# Designing a nanobody against a Nitrospira DUF1902 protein

The target is a DUF1902 domain-containing protein from an unclassified Nitrospira, and the sequence used here may be just one domain of it.

Target sequence: MKKPASVTLNVLGVREGETWCAIALEMSLLGYGKTFEKAFEDLQETIIAQVTYAIDHHQTIDHIFIPAEPHYFELHARLKSEALKNRFLNRIQSQQTVYRVGSMRVPRIKASSRPEPQPVS

The binder is a nanobody of 122 residues.

Starting sequence: QVQLQESGGGLVQAGGSLRLSCAASGNISSINIMGWYRQAPGKEREFVASIYSAGYKEYADSVKGRFTISRDNAKNTVYLQMNSLKPEDTAVYYCAVTLSSLGGDSDDYDYWGQGTQVTVSS

A model of the two together, with the target as the first chain:
Amino acid sequence: MKKPASVTLNVLGVREGETWCAIALEMSLLGYGKTFEKAFEDLQETIIAQVTYAIDHHQTIDHIFIPAEPHYFELHARLKSEALKNRFLNRIQSQQTVYRVGSMRVPRIKASSRPEPQPVS
Amino acid sequence: QVQLQESGGGLVQAGGSLRLSCAASGNISSINIMGWYRQAPGKEREFVASIYSAGYKEYADSVKGRFTISRDNAKNTVYLQMNSLKPEDTAVYYCAVTLSSLGGDSDDYDYWGQGTQVTVSS
């Protein structure tokens, strides 16, 4: 079955005080919110906006695709392993008060079909 | 563990409008993508429209300008407003969702509805 092209990202959520931060591990972008769900939404919006802007202005997106610091990858892997183990054992996964793991799909952004604005001289 | 309930299908004359709804219920965390697919008799299921939690929308070329997708994140509900309907739009319409959970790198949606019939007469 065919569906629109998308890219899957690994997401780590970290709560600092009363604010959640969502981190896309494959990118140097963050999202913030009062819940993990809001931080996730904010992160997705930021990614779509940044990539759309770069493509529409014929800019590279290499600077967006800078991996997060290695310790975030290591932490994500440990948390994911624990969560998957709990699912294998049919246990209720404990809701972490400080950390969350997830995955995010983002669309492959296509360049706008409209011409770029012409310079006014 | 997630159930999808479509509604709003029916019979309409060409040029008419219908609004489909799909509510997700059950043990729901966050829904990443909600979408609509359709299948006409003897054809493969095809993409119609999708909407991400951040509001980004995608449409099949055949429905652009005529169909509008929207979602209510608080109600975990997606809508498809179908205007200027054509006989070619006749199909069973399926709701689908992808959750923001720990999952494999799957190309498929996590959950599918049972479908609702849309019939557009000449």

The site spans the target's helix bearing F40, Q44 and I48, a second helix around A83, a strand running through R105, and the N-terminal tail. Nanobody numbering is sequential, with no antibody scheme applied. All structures and outcomes here are a model's predictions, plausible but untested by experiment.

1. What happens with E to D at position 58 and L to G at position 102? The binder's E58, in CDR2, touches the target's P4, while L102, in CDR3, rests against the target's K80, A83 and V101. Result: The mutant comes out behind in the prediction, and the starting design stays. The model cannot place it reliably. Losing leucine's hydrophobic bulk may matter, but the substitutions are not tested separately.

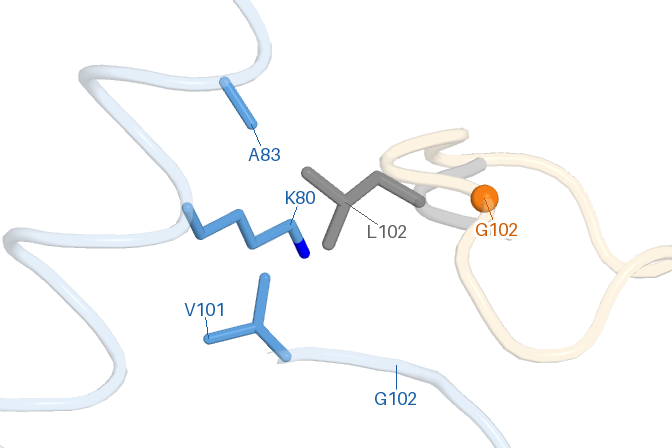
L to G at position 102 near the target's K80, A83 and V101, with the old side chain gray, the new one orange and target residues blue. Only one of the repeated predictions is pictured each time, with dashes for its possible hydrogen bonds; some don't hold up in repeat predictions, and the text doesn't count them.

2. What about T to D at position 98? This CDR3 threonine lies against the target's R105. Result: The modelled interaction gets much stronger, making this the best design so far. D98 forms salt bridges with the target's K3 and R105, so a negative charge between two positive ones is the likely benefit. The binder's N32 also gains a hydrogen bond to the backbone of R105, while losing one to the target's Q44.

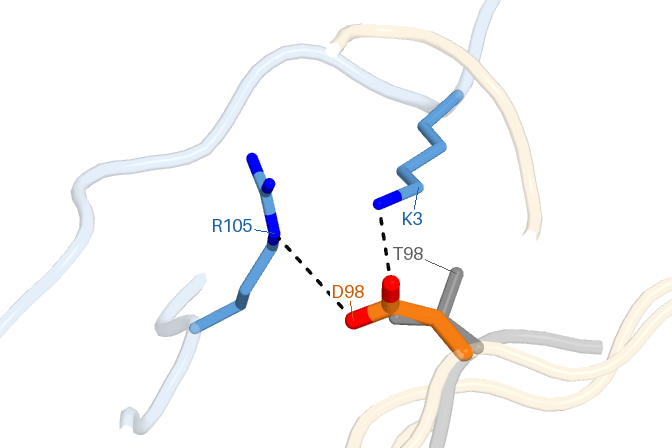
T to D at position 98, with the target's K3 and R105.

3. How does D to Q at position 105 fare? The binder's D105, in CDR3, hydrogen bonds to the target's T8. Result: This substitution is expected to hurt and is dropped. The glutamine loses that bond and only grazes the target's R105. A short, negative side chain probably suits this positively charged neighborhood better.

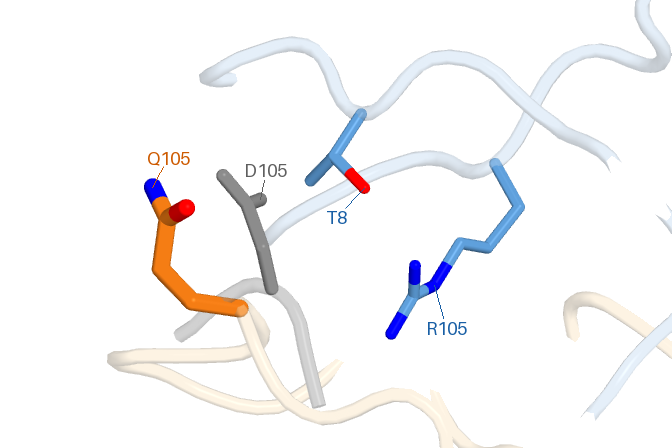
D to Q at position 105, with the target's T8 and R105.

4. What follows from N to I at position 32 and Y to Q at position 109? In CDR1, N32 touches the target's F40, M104 and R105 and hydrogen bonds to the backbone of S103 and R105. In CDR3, Y109 leans on the target's K3. Result: The mutant is far less likely to bind, by the model, and is discarded. No dependable arrangement emerges. Isoleucine's side chain cannot hydrogen bond, though losing the tyrosine ring could also contribute.

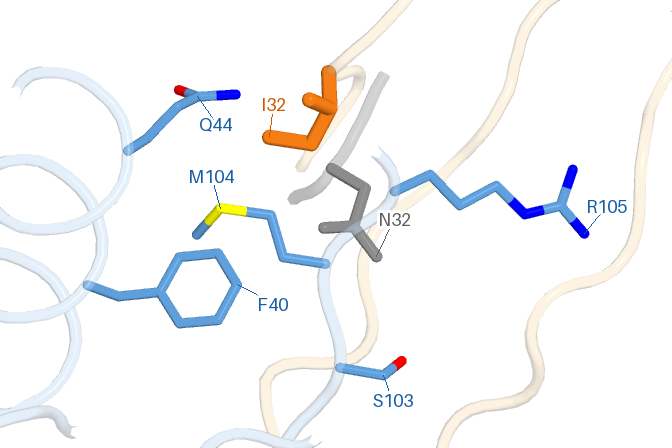
N to I at position 32, with the target's F40, S103, M104 and R105.

5. How about N to D at position 32, Y to L at position 52 and Y to L at position 109? N32 and Y109 have the contacts just described, and Y52, in CDR2, sits against the target's Q44, R105, V106 and P107. Result: The prediction puts this mutant far behind, so none of it is kept. Its placement is again uncertain. Aspartate cannot donate hydrogen bonds as asparagine does, but two aromatic rings vanish too, leaving the cause open.

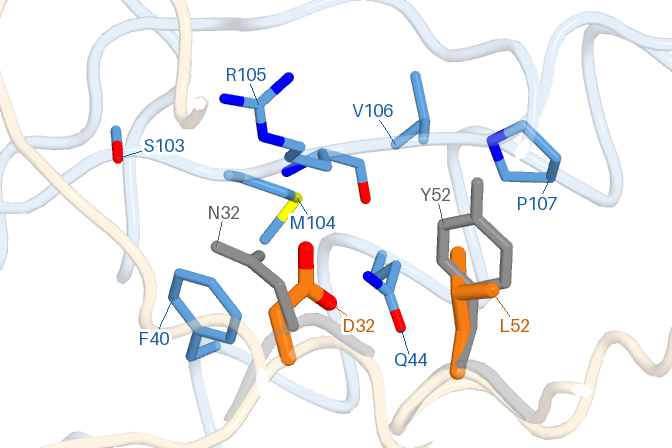
Y to L at position 52 and N to D at position 32, overlaid on the earlier pose near the target's F40, Q44 and R105.

6. What comes of I to V at position 33, L to I at position 102 and G to H at position 103? The binder's I33, in CDR1, contacts the target's R105. Its L102 meets the target's A83, L84 and V101, and G103 brushes R87. Result: The modelled interaction weakens, and the mutant is set aside. H103 settles against R87, but V33 hardly reaches R105 and I102 loses L84. The binder's D107 also lets go of the target's tail. These losses plausibly outweigh the gain.

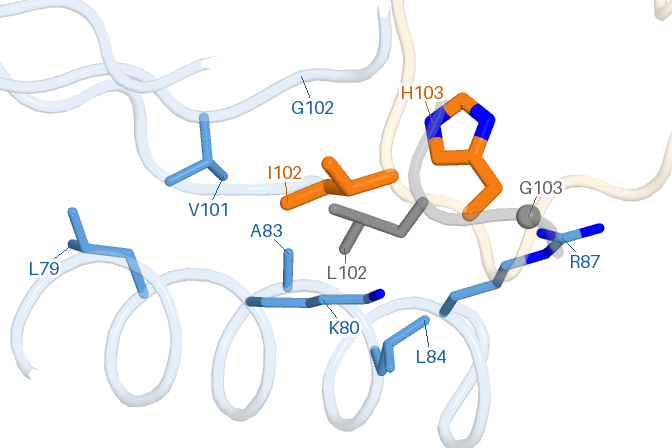
L to I at position 102 and G to H at position 103, with the target's A83, L84, R87 and V101.

7. What is the effect of S to T at position 100 and D to W at position 108? Both are in CDR3, where S100 touches the target's F40 and the backbone of D108 hydrogen bonds to the target's K3. Result: The pair is expected to hurt and goes no further. T100 trades F40 for the target's G102, while W108 keeps the backbone bond and adds contact with M1 and K2. Leaving F40 or removing a negative charge near the tail's lysines could explain the setback.

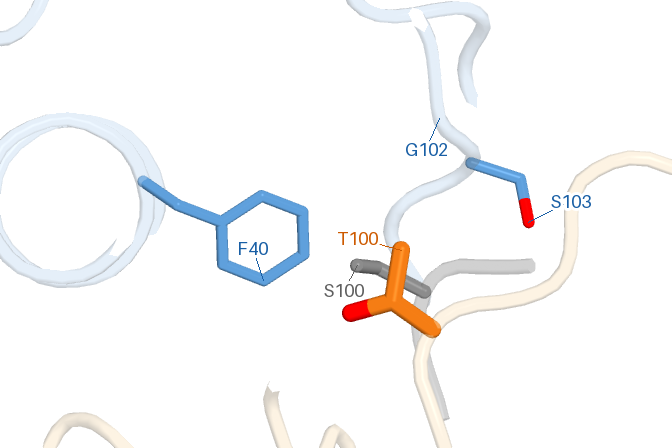
S to T at position 100, with the target's F40, G102 and S103.

8. What do S to G at position 53 and S to D at position 101 do? The binder's S53, in CDR2, hydrogen bonds through its backbone to the target's Q44. Its S101, in CDR3, does likewise with the target's S103. Result: This mutant is more likely to bind, by the model, and becomes the best design so far. Those bonds survive, D101 adds a salt bridge to the target's R87, and the backbone of L102 gains a bond to the target's K80. The charge pair is an appealing explanation, though the glycine may share the credit.

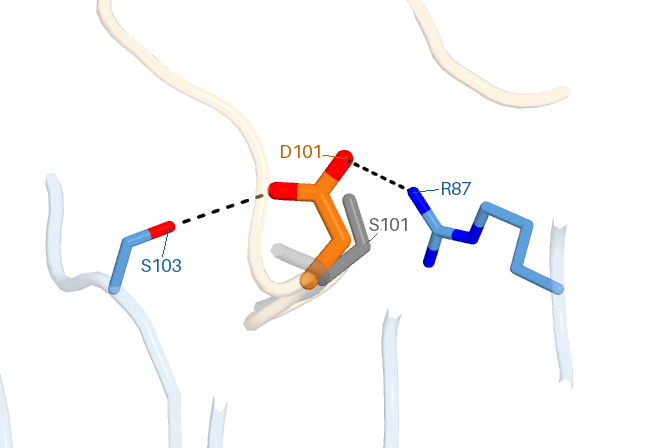
S to D at position 101, with the target's R87 and S103.

9. What does Y to L at position 52 do alone? The tyrosine still contacts the target's Q44, R105, V106 and P107. Result: It is expected to hurt badly, so tyrosine stays. The model finds no trustworthy placement. A broad, flat ring probably fills the space between the target's helix and strand better than a branched leucine.

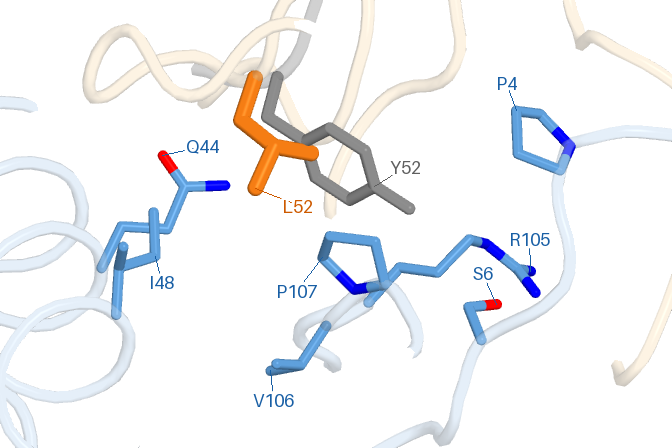
Y to L at position 52, with the target's Q44, R105, V106 and P107.

10. How do L to K at position 102 and Y to V at position 109 fare? L102 lies against the target's A83, L84 and V101, with its backbone bonded to K80, and Y109 touches the target's K3. Result: The modelled interaction gets much weaker, and neither is kept. The binder shifts, with K102 moving to the target's F40 and R100 and V109 making no consistent contact. Lysine seems ill suited to a hydrophobic patch flanked by positive charges, although the valine may hurt too.

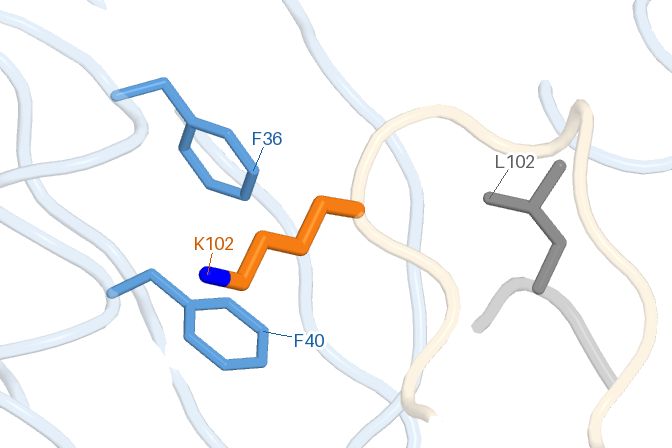
L to K at position 102, with the old binder overlaid on the new pose beside the target's F36 and F40.

11. What happens with S to T at position 30 and Y to T at position 56? S30, in CDR1, touches the target's E37 and F40, while Y56, in CDR2, covers the target's I48 and P107. Result: The mutant comes out behind in the prediction and is dropped. T30 keeps the same partners, but T56 only skims I48 and P107. The missing ring is the likelier cause, though some CDR3 hydrogen bonds also disappear.

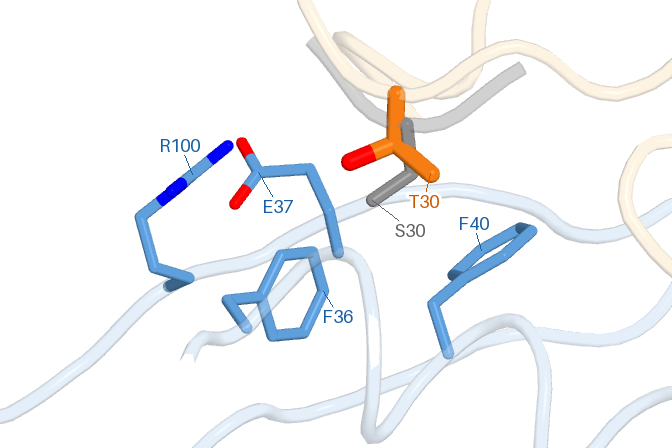
S to T at position 30, with the target's E37 and F40.

12. What about G to S at position 53 and Y to S at position 56? The backbone of G53 bonds to the target's Q44, and Y56 covers I48 and P107. Result: By the model, binding becomes far less likely, so the best design so far stands. S53 adds a side-chain hydrogen bond to Q44, but S56 scarcely meets I48 or P107. An extra polar bond apparently cannot replace that hydrophobic cover.

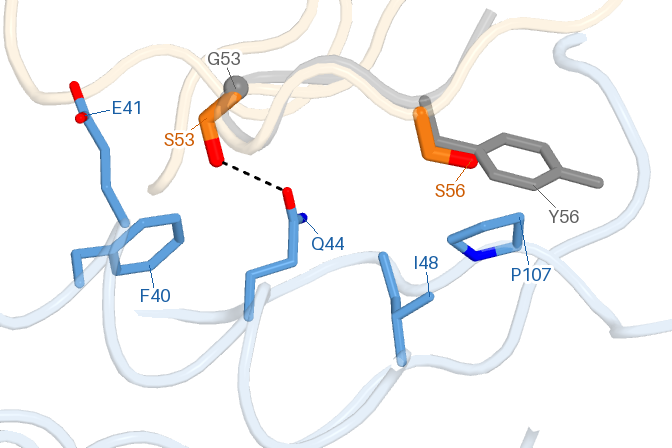
Y to S at position 56 and G to S at position 53, with the target's Q44, I48 and P107.

13. What follows from Y to V at position 56 and D to G at position 107? Y56 has the same partners, while D107, in CDR3, touches the target's K2 and pairs backbone to backbone with K3. Result: The mutant falls far behind in the prediction and is discarded. V56 reaches I48 but misses P107, and G107 loses the backbone pairing. Loosening two separate parts of the interface may explain the size of the drop.

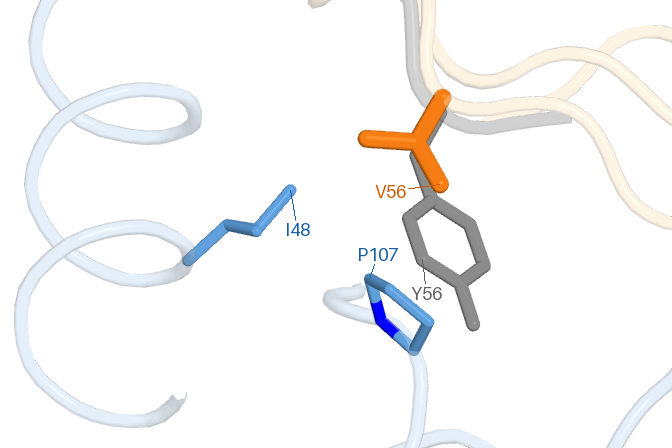
Y to V at position 56, with the target's I48 and P107.

14. What comes of G to H at position 53, A to N at position 54 and D to S at position 101? G53 and A54 bond through their backbones to the target's Q44, and A54 also touches E45. D101 bridges to the target's R87 and bonds to S103. Result: These substitutions are expected to hurt greatly, and none is kept. The model cannot settle on a complex. Serine cannot form the salt bridge, and the larger CDR2 residues may crowd the helix.

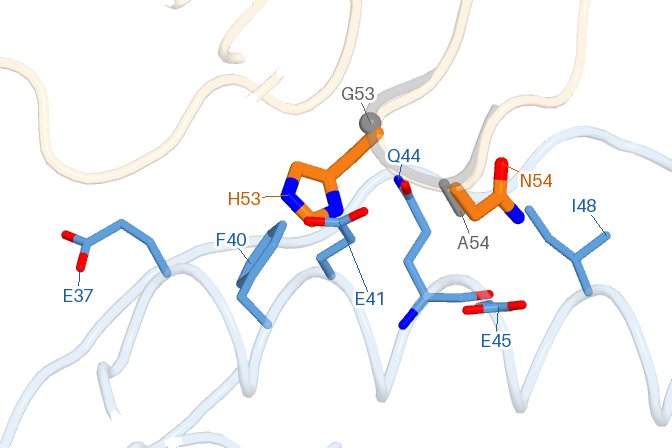
A to N at position 54 and G to H at position 53, overlaid on the earlier pose beside the target's E41, Q44 and E45.

15. What do I to T at position 31 and Y to L at position 52 do together? I31, in CDR1, just brushes the target's F40, and Y52 spans Q44 and R105 to P107. Result: The modelled interaction is weaker, so the mutant is set aside. The binder sits differently, with T31 against the target's F40, E41 and Q44, and L52 exchanging R105 and V106 for I48. The threonine may partly offset the lost ring, since leucine alone fares worse still.

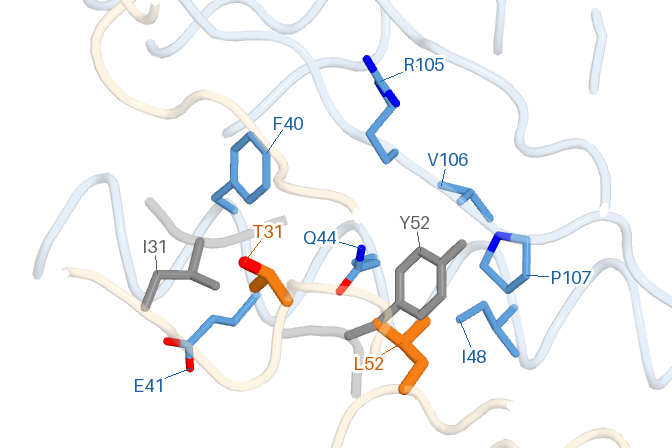
Y to L at position 52 and I to T at position 31, with the target's F40, Q44, I48 and P107.

16. How about Y to F at position 52, A to L at position 54 and D to T at position 107? Y52 spans the target's helix and strand, A54 meets Q44 and E45, and D107 holds K2 and K3. Result: The mutant is much less likely to bind, by the model, and is dropped. F52 leaves Q44 for the target's P4 and S6, while L54 contacts Q44, I47, I48 and V106. Positions 53 and 54 lose their backbone bonds to Q44, and T107 loses K2. The leucine may be pulling CDR2 out of place.

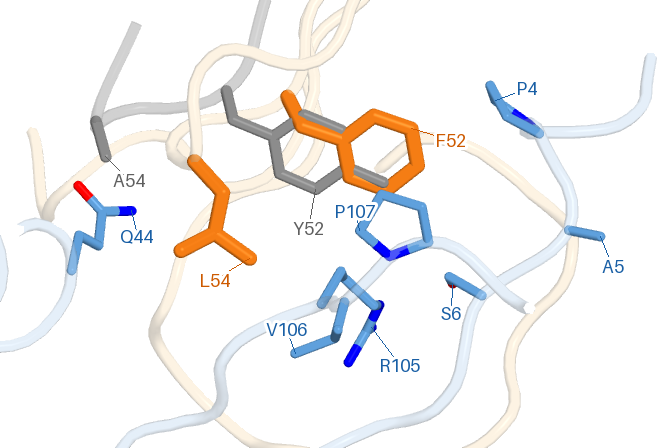
Y to F at position 52 and A to L at position 54, with the target's P4, S6, Q44 and V106.

17. What happens with Y to F at position 52, A to Q at position 54 and S to W at position 100? Y52 and A54 have the contacts just described, and S100 touches the target's F40. Result: This mutant comes out ahead in the prediction and becomes the best design so far. W100 nestles among the target's V11, F36, F40 and R100 to S103. F52 contacts the target's Q44, I48, M104, V106 and P107, and the backbones of Q54 and G55 bond to E45. Filling a hydrophobic hollow with tryptophan is a plausible gain, but no mutant isolates it.

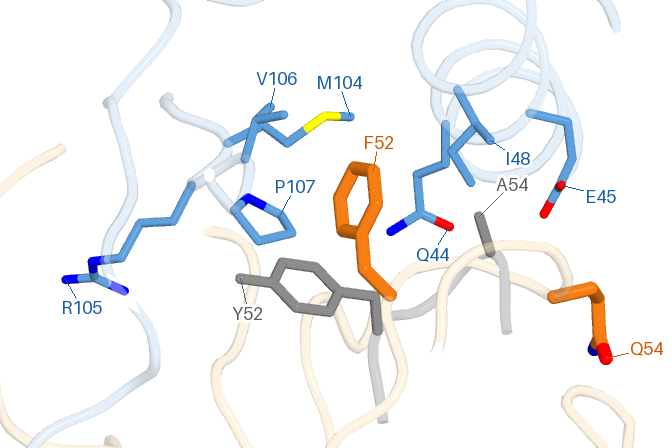
Y to F at position 52 and A to Q at position 54, with the target's Q44, E45, I48 and P107.

Mutant 17 is the best design overall, far ahead of the start in the prediction and with a confidently modelled interface. It carries F52, G53, Q54, D98, W100 and D101.

Final sequence: QVQLQESGGGLVQAGGSLRLSCAASGNISSINIMGWYRQAPGKEREFVASIFGQGYKEYADSVKGRFTISRDNAKNTVYLQMNSLKPEDTAVYYCAVDLWDLGGDSDDYDYWGQGTQVTVSS

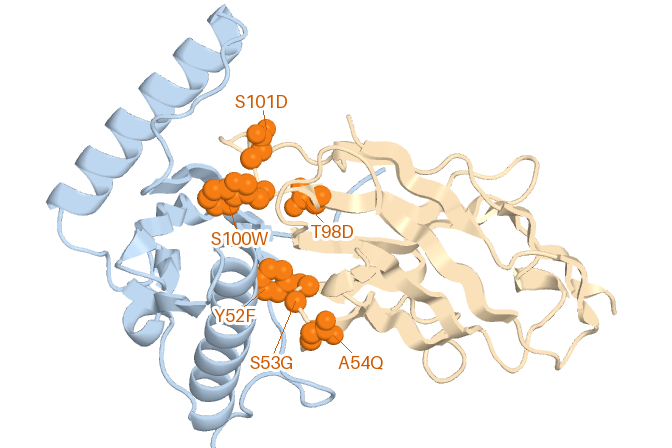
The final complex, with the target pale blue, the binder pale orange and the side chains that differ from the start as orange spheres.

What does this target want from a binder? The predictions favor short acidic side chains facing its positive charges. The clearest case is D98, between the target's K3 and R105. Aspartate at position 105 also beats glutamine, and D101, paired with the target's R87, has support as part of a double substitution.

They also favor well-fitted hydrophobic groups: an aromatic ring at position 52 between helix and strand, tyrosine at 56 over the target's I48 and P107, tryptophan at 100 beside F36 and F40, and leucine at 102 against A83 and L84. The binder's N32 supplies hydrogen bonds, and D107 and Y109 hold the target's tail. Apart from position 52, the evidence for these comes from combined substitutions.

The predictions argue against leucine at 52, small residues at 56, lysine at 102, and changes that break CDR2's backbone bonds to the helix. Several mutants gain contacts and still fall behind, so a new contact is worth weighing against whatever it displaces.